Redesigning a nanobody against a Treponema denticola TRAM domain-containing protein

The target was a TRAM domain-containing protein from Treponema denticola, with this sequence: MTELKGLLENKPCFIVLEKPQLIFSIIQQDGEKIKVKYSGSKAKELKDKLKGSYVKIYGRYISDKIFIAENIVKL

The starting nanobody, numbered sequentially along its chain, was: EVQLVESGGGLVQAGGSLRLFCAASGFTSSGRTAAWLRQAPGKRREWVALITSGGSLEYADSVKDRFTISRDNAKNTVSLQMNSLKPEDTAIYFCARYSPDGELLWGQGTQVTVSS

Predicted complex (target, then binder):
Amino acid sequence: MTELKGLLENKPCFIVLEKPQLIFSIIQQDGEKIKVKYSGSKAKELKDKLKGSYVKIYGRYISDKIFIAENIVKL
Amino acid sequence: EVQLVESGGGLVQAGGSLRLFCAASGFTSSGRTAAWLRQAPGKRREWVALITSGGSLEYADSVKDRFTISRDNAKNTVSLQMNSLKPEDTAIYFCARYSPDGELLWGQGTQVTVSS
Repeated sequence: MTELKGLLENKPCFIVLEKPQLIFSIIQQDGEKIKVKYSGSKAKELKDKLKGSYVKIYGRYISDKIFIAENIVKL
Repeated sequence: EVQLVESGGGLVQAGGSLRLFCAASGFTSSGRTAAWLRQAPGKRREWVALITSGGSLEYADSVKDRFTISRDNAKNTVSLQMNSLKPEDTAIYFCARYSPDGELLWGQGTQVTVSS
């Protein structure tokens, strides 16, 4: 489990394919942009709550630019 | 018309101080997360200071205890006090603000040059 922190770059996008997903990008302190995907039960609720936020995210990378979130904390 | 304008940059000797200002027009950003970022030559733009909507402050380790971000919500301005400046602080400094619809915006930047 890895920790990721950053500023949301734009508002989260909520989509439903096989399961509900929340997708957004963050900008880390060093300027690196990471795409974050969250499929937890709060995905729809978080769409409005995370807009314009600085966040801490727990999860794991699936590539060098894509992070799968298991828990998101608004700071 | 939406505009963000950074100002207050300049040439200063190491150990000196500068205060940067960020003005937003054409939209309100008061009460939302705001940040200062910088980009040195050949490097990626990094954030150095931010203030959250709840009022919490975060600083990059390289500037902690030397820089202070502050916000005046009534005037829709954000500022950055930079003390004990070092040559490695030389960069173009950008103010980032959120639009009402959640887009992160910044201006053209203001140059800070710290000579040894």

All structures here were predicted, and every binding outcome was computed from them rather than measured.

The first step made E58→D/D101→E, and the nanobody was predicted to bind better. In CDR2, E58 had formed a salt bridge with target K5 and rested against target Y54. The shorter aspartate kept both contacts and added a hydrogen bond to Y54. Position 101 in CDR3 only grazed target K11 and K51, before and after. The new bond was the likelier explanation, though neither change was tried alone. Both entered the parent sequence.

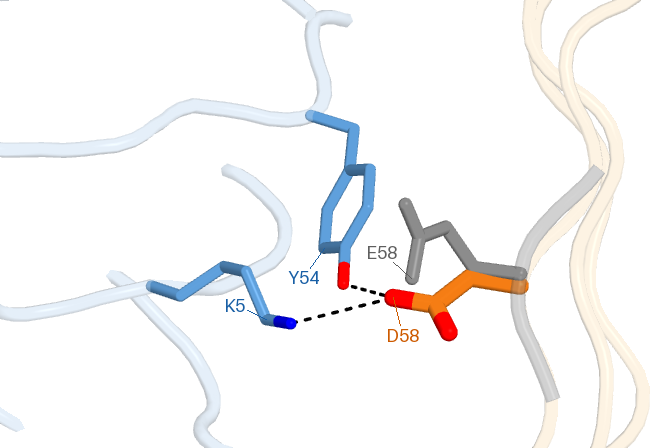
E58→D beside target K5 and Y54, with the old side chain in gray, the new one in orange and target residues in blue. In every panel, a dashed line is a polar contact in that particular model; the text follows the consensus of the predictions, so the two can differ.

Y98→K, in CDR3, made the design far less likely to bind, by the model. The tyrosine had lain against target L8 and G52 and hydrogen-bonded to the L8 backbone. With lysine, the complex could not be modelled reliably, so its contacts were unknown. A flexible, charged chain was plausibly a poor substitute for a ring at this partly nonpolar spot. Y98 stayed.

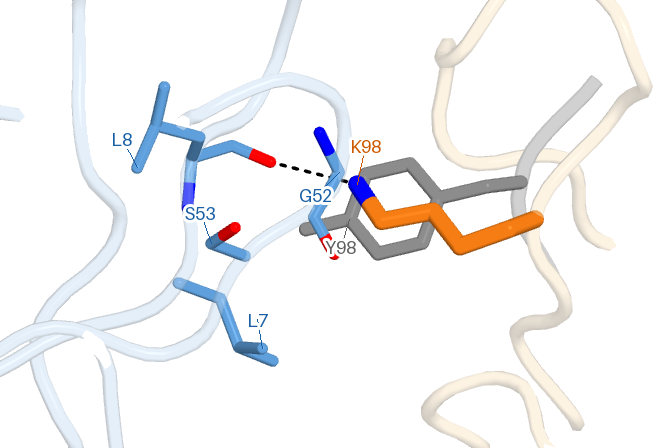
Y98→K with target L7, L8, G52 and S53.

Next came D58→E/G102→Y, which was predicted to bind worse. Glutamate kept the salt bridge to target K5 but lost the hydrogen bond to Y54. In CDR3, the new tyrosine settled against target K11, K51 and G52, which glycine had only skimmed. Meanwhile, binder W47 left target L7, and binder P100 lost its backbone hydrogen bond to K51. The added bulk apparently did not offset these losses, and the pair was dropped.

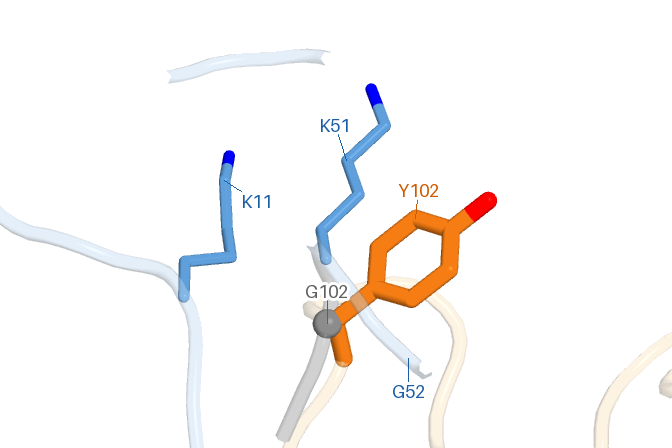
G102→Y with target K11, K51 and G52.

With L50→I in CDR2, predicted binding improved. Both side chains sat against target L7 and Y54, so the contacts did not explain the gain. Isoleucine branches closer to the backbone and may have fitted this hydrophobic patch more snugly. I50 joined the parent sequence.

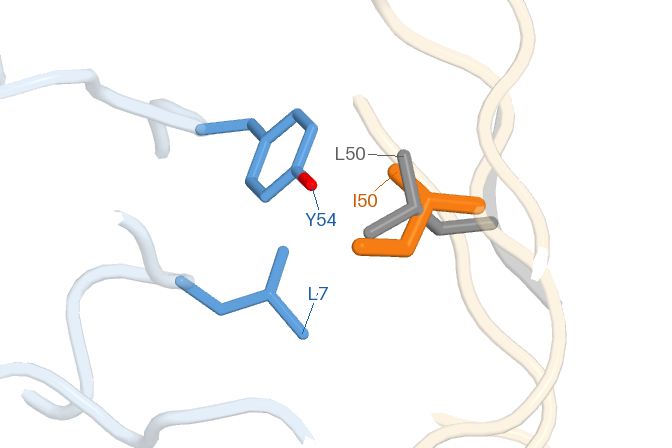
L50→I with target L7 and Y54.

The CDR3 change E103→D left predicted binding about the same. Glutamate had leaned on target N10, whereas the shorter aspartate only brushed E9, N10 and K11. The N10 contact therefore seemed to matter little. The parent sequence kept E103.

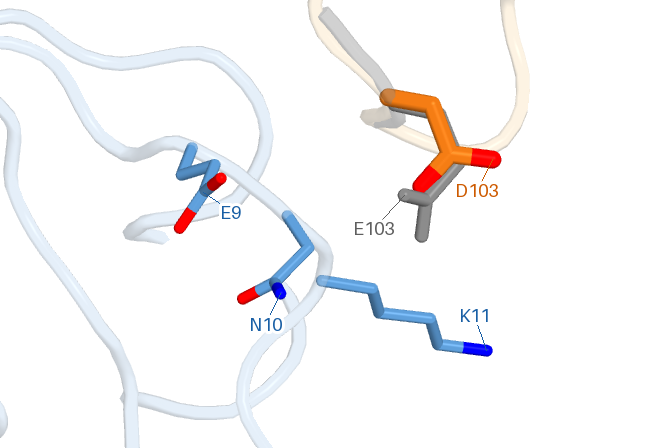
E103→D with target E9, N10 and K11.

After Y98→F, the nanobody was predicted to bind worse. Phenylalanine still lay against target L8 and G52, but it had no hydroxyl to bond to the L8 backbone. Since that group was the only chemical difference, the result suggested that the hydrogen bond contributed beyond the ring itself. Tyrosine was retained.

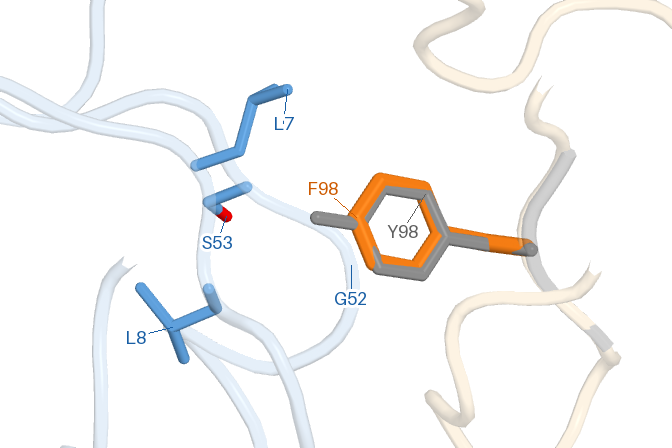
Y98→F with target L7, L8, G52 and S53.

A35→W/P100→D was predicted to bind far worse. In CDR1, alanine had hardly reached target L7, while tryptophan pressed against L7 and I27. Aspartate at 100 preserved proline's backbone hydrogen bond to target K51. Elsewhere, binder Y98 lost its nonpolar contact with target L8, and hydrogen bonds disappeared from binder R44 to the target D30 backbone and between the backbones of binder L104 and target E9. The large ring may have wedged the surfaces apart, or CDR3 may have missed proline's rigidity. Neither change was kept.

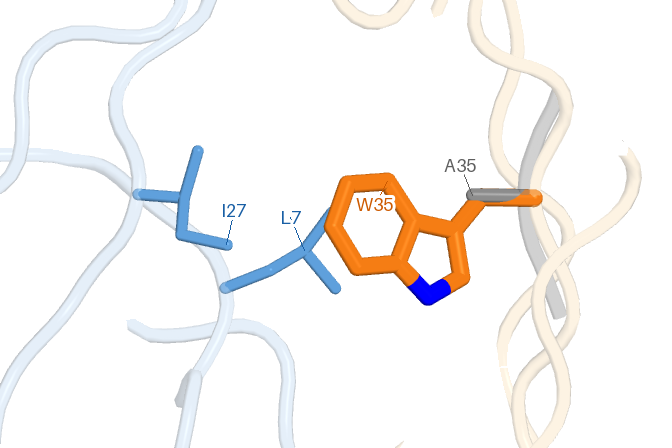
A35→W with target L7 and I27.

By the model, T33→K/D58→E was much less likely to bind. Threonine in CDR1 had made only glancing contact with target L7 and G52, and lysine reached over G52 to hydrogen-bond to the K51 and G52 backbones. E58 still touched target Y54 but lost both the hydrogen bond to it and the K5 salt bridge. Binder R44 gained contact with target E32, while binder W47 left Q28. The polar losses at 58 may have outweighed the gains, although lysine could also have been at fault. The parent sequence stood.

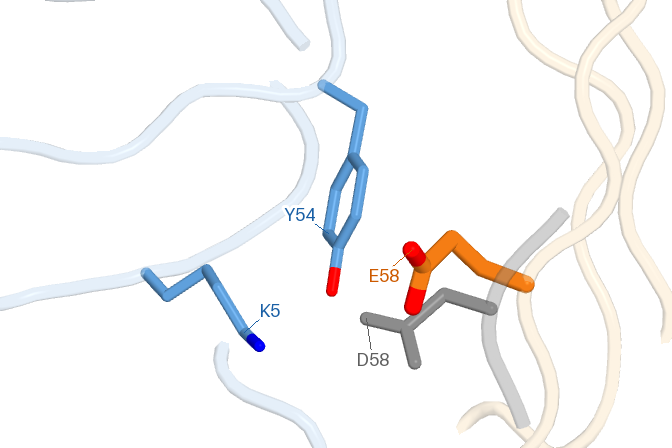
D58→E with target K5 and Y54.

The step D58→L/E103→Q lowered predicted binding. Leucine could rest against target Y54 but could supply neither the hydrogen bond nor a charge for K5. Glutamine traded contact with target N10 for a hydrogen bond to the E9 backbone. Binder T33 and T52 gained bonds to the backbones of target G52 and L75, respectively, while T52 left Y54 and binder W47 left Q28. These scattered hydrogen bonds seemed not to replace what aspartate had offered, and both changes were discarded.

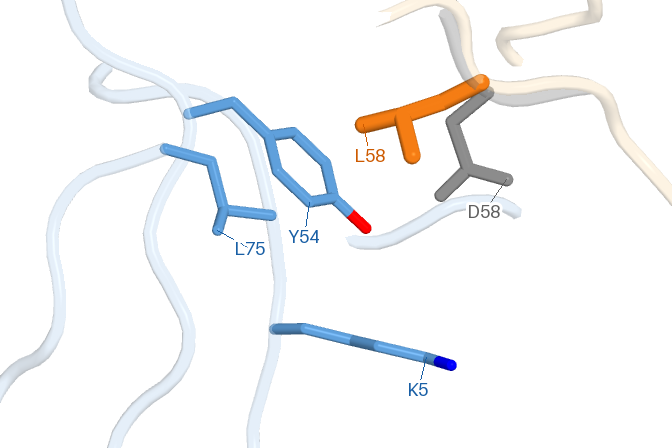
D58→L with target K5, Y54 and L75.

For T33→P/Y98→F, the prediction was far worse binding. Proline nestled against target G52 and S53. Phenylalanine again lacked the bond to the L8 backbone, and now met L7 and G52 in place of L8 and G52. The hydrogen bonds from binder R44 to target D30 and from binder P100 to target K51 also vanished. The drop exceeded that of Y98→F alone, suggesting that proline, which constrains the backbone, added a cost in this combination. The pair was set aside.

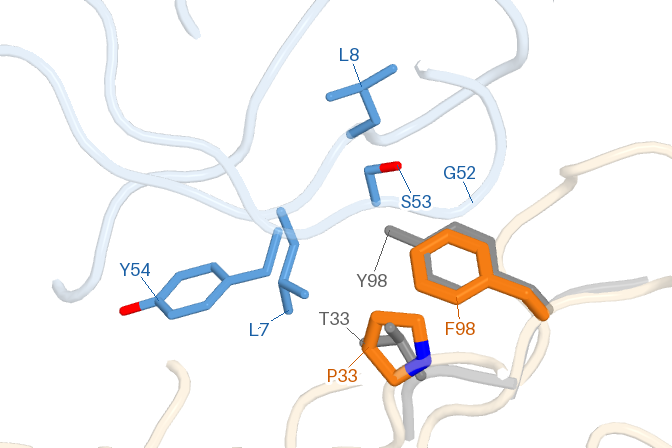
Y98→F/T33→P with target L7, L8, G52, S53 and Y54.

Y98→N left the nanobody far less likely to bind in the model. Asparagine touched target G52 but gave up both interactions with L8. Binder W47 and I50 also lost contact with target L7, which binder L104 picked up. Although asparagine can form hydrogen bonds, it was probably too short to replace the hydroxyl and too polar to replace the ring. Y98 remained.

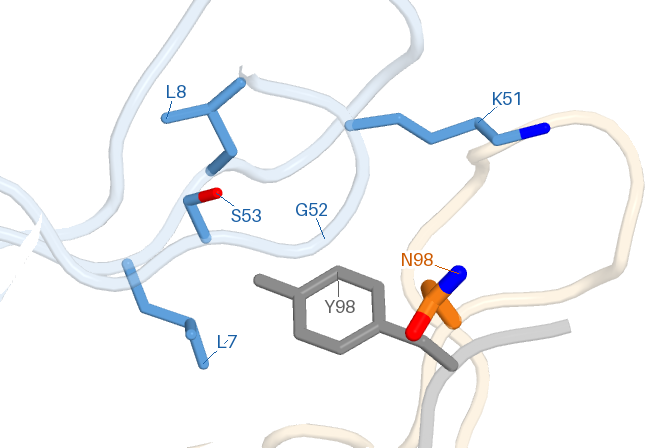
Y98→N with target L7, L8, K51, G52 and S53.

Combining D58→M/L104→R gave much worse predicted binding, and no dependable arrangement of the complex emerged. Methionine removed the carboxylate that had engaged target K5 and Y54. In CDR3, leucine had rested against target E9, with a hydrogen bond between their backbones. Arginine might have been expected to suit that acidic neighbour, but its contacts could not be assessed, nor the two effects separated. Neither change was carried forward.

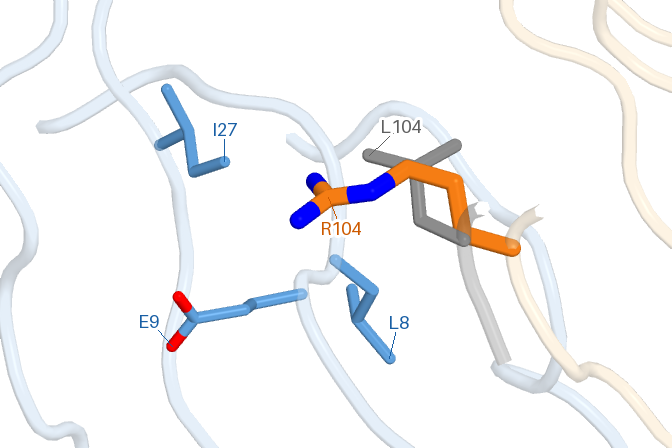
L104→R with target L8, E9 and I27.

Two CDR1 changes, G31→N/T33→L, made the design more likely to bind, by the model. Binder G31 had had no consistent contact with the target, and asparagine formed a hydrogen bond to the target G52 backbone. Leucine turned threonine's glancing approach to target L7 into a firm nonpolar contact. Binder L104 stopped resting against target E9 but kept its backbone bond. Either new contact, or both, could have produced the gain. The pair entered the parent sequence.

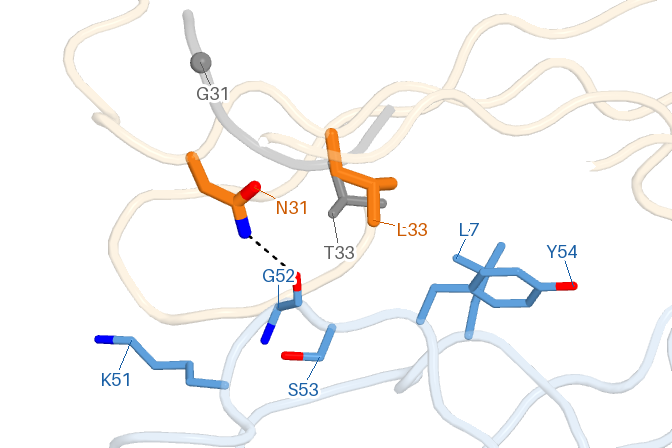
T33→L/G31→N with target L7, K51, G52, S53 and Y54.

T52→D/E101→W was predicted to bind far worse. In CDR2, threonine had fitted against target Y54 and L75, whereas aspartate left Y54 and scarcely reached L75. Tryptophan at 101, like glutamate, only grazed target K11 and K51. A charge beside nonpolar side chains was a plausible cause, but the tryptophan could not be excluded. Both changes were rejected.

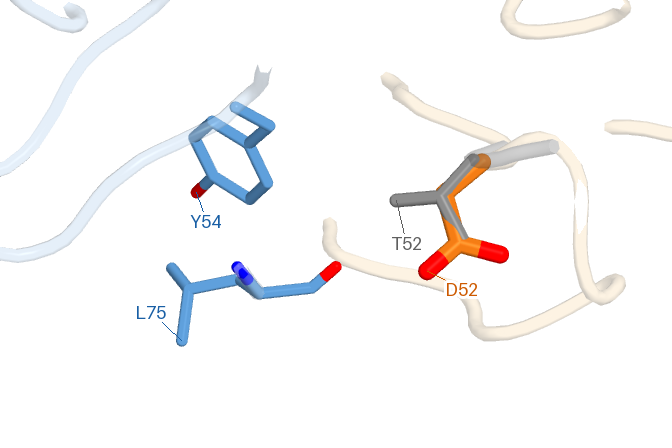
T52→D with target Y54 and L75.

Predicted binding fell with Y98→V. Valine touched target G52 but neither contacted L8 nor bonded to its backbone. Binder N31 lost its hydrogen bond to target G52, while binder L33 and L104 gained contact with target S53 and E9, respectively. The penalty was milder than for lysine or asparagine in earlier parent sequences, hinting that this site tolerated nonpolar replacements better than polar ones. Tyrosine was kept.

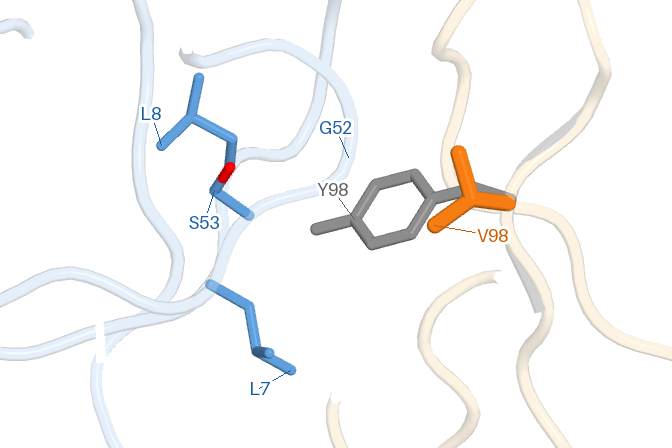
Y98→V with target L7, L8, G52 and S53.

I50→L/D58→E restored two starting residues and was predicted to bind worse. Leucine met target L7 and Y54 just as isoleucine had. Glutamate still touched Y54 but lost its hydrogen bond and the K5 salt bridge. In the framework, binder E46 lost its hydrogen bond to target Q29, and W47 left Q28. The result agreed with the earlier gains involving I50 and D58, and both were retained.

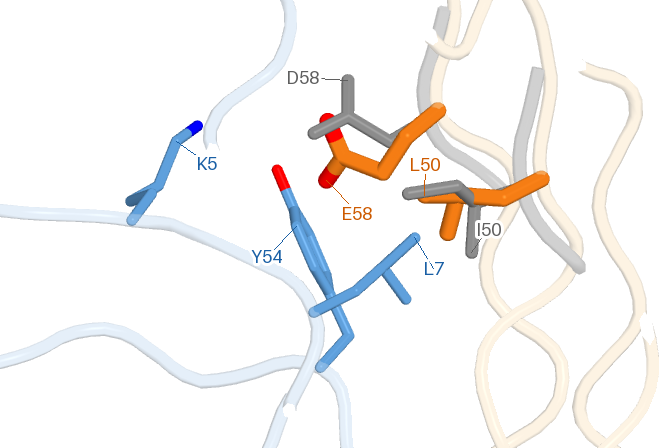
D58→E/I50→L with target K5, L7 and Y54.

The best design carried G31→N/T33→L/L50→I/E58→D/D101→E. It had a confidently modelled interface and was predicted to bind far better than the starting nanobody. Its sequence was: EVQLVESGGGLVQAGGSLRLFCAASGFTSSNRLAAWLRQAPGKRREWVAIITSGGSLDYADSVKDRFTISRDNAKNTVSLQMNSLKPEDTAIYFCARYSPEGELLWGQGTQVTVSS

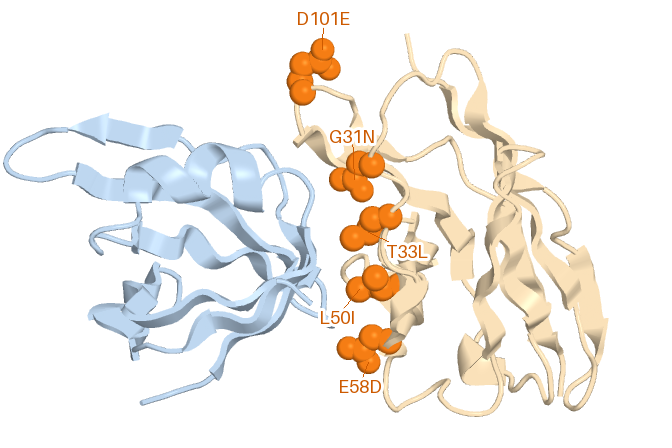
The whole final complex, with the target in pale blue, the binder in pale orange and the side chains that differ from the start as orange spheres.

Overall, the predictions favored a nonpolar cover over target L7 and Y54, bordered by well-placed polar contacts. Binder W47 and I50 met both residues, with isoleucine preferred to leucine at 50. L33 added contact with L7, and the small, uncharged T52 sat against Y54 and L75. Position 98 called for tyrosine, with its ring against target L8 and G52 and its hydroxyl bonded to the L8 backbone. At 58, the predictions favored the short, acidic aspartate, which engaged both target K5 and Y54, although it was only ever changed alongside another position.

Binder N31, P100 and L104 added hydrogen bonds with target G52, K51 and E9, respectively. Framework residues R44, E46, W47 and A60 held the target stretch from Q28 to E32, including a salt bridge from R44 to E32, but were never varied. Binder position 103 tolerated a shorter acid.

The predictions argued against replacing Y98, especially with lysine or asparagine, and against longer or nonpolar residues at 58. With less certainty, because these changes came in pairs, they also disfavored lysine or proline at 33, aspartate at 52 or 100, arginine at 104, and bulky rings at 35, 101 or 102. New contacts tended not to help when established ones were lost around them.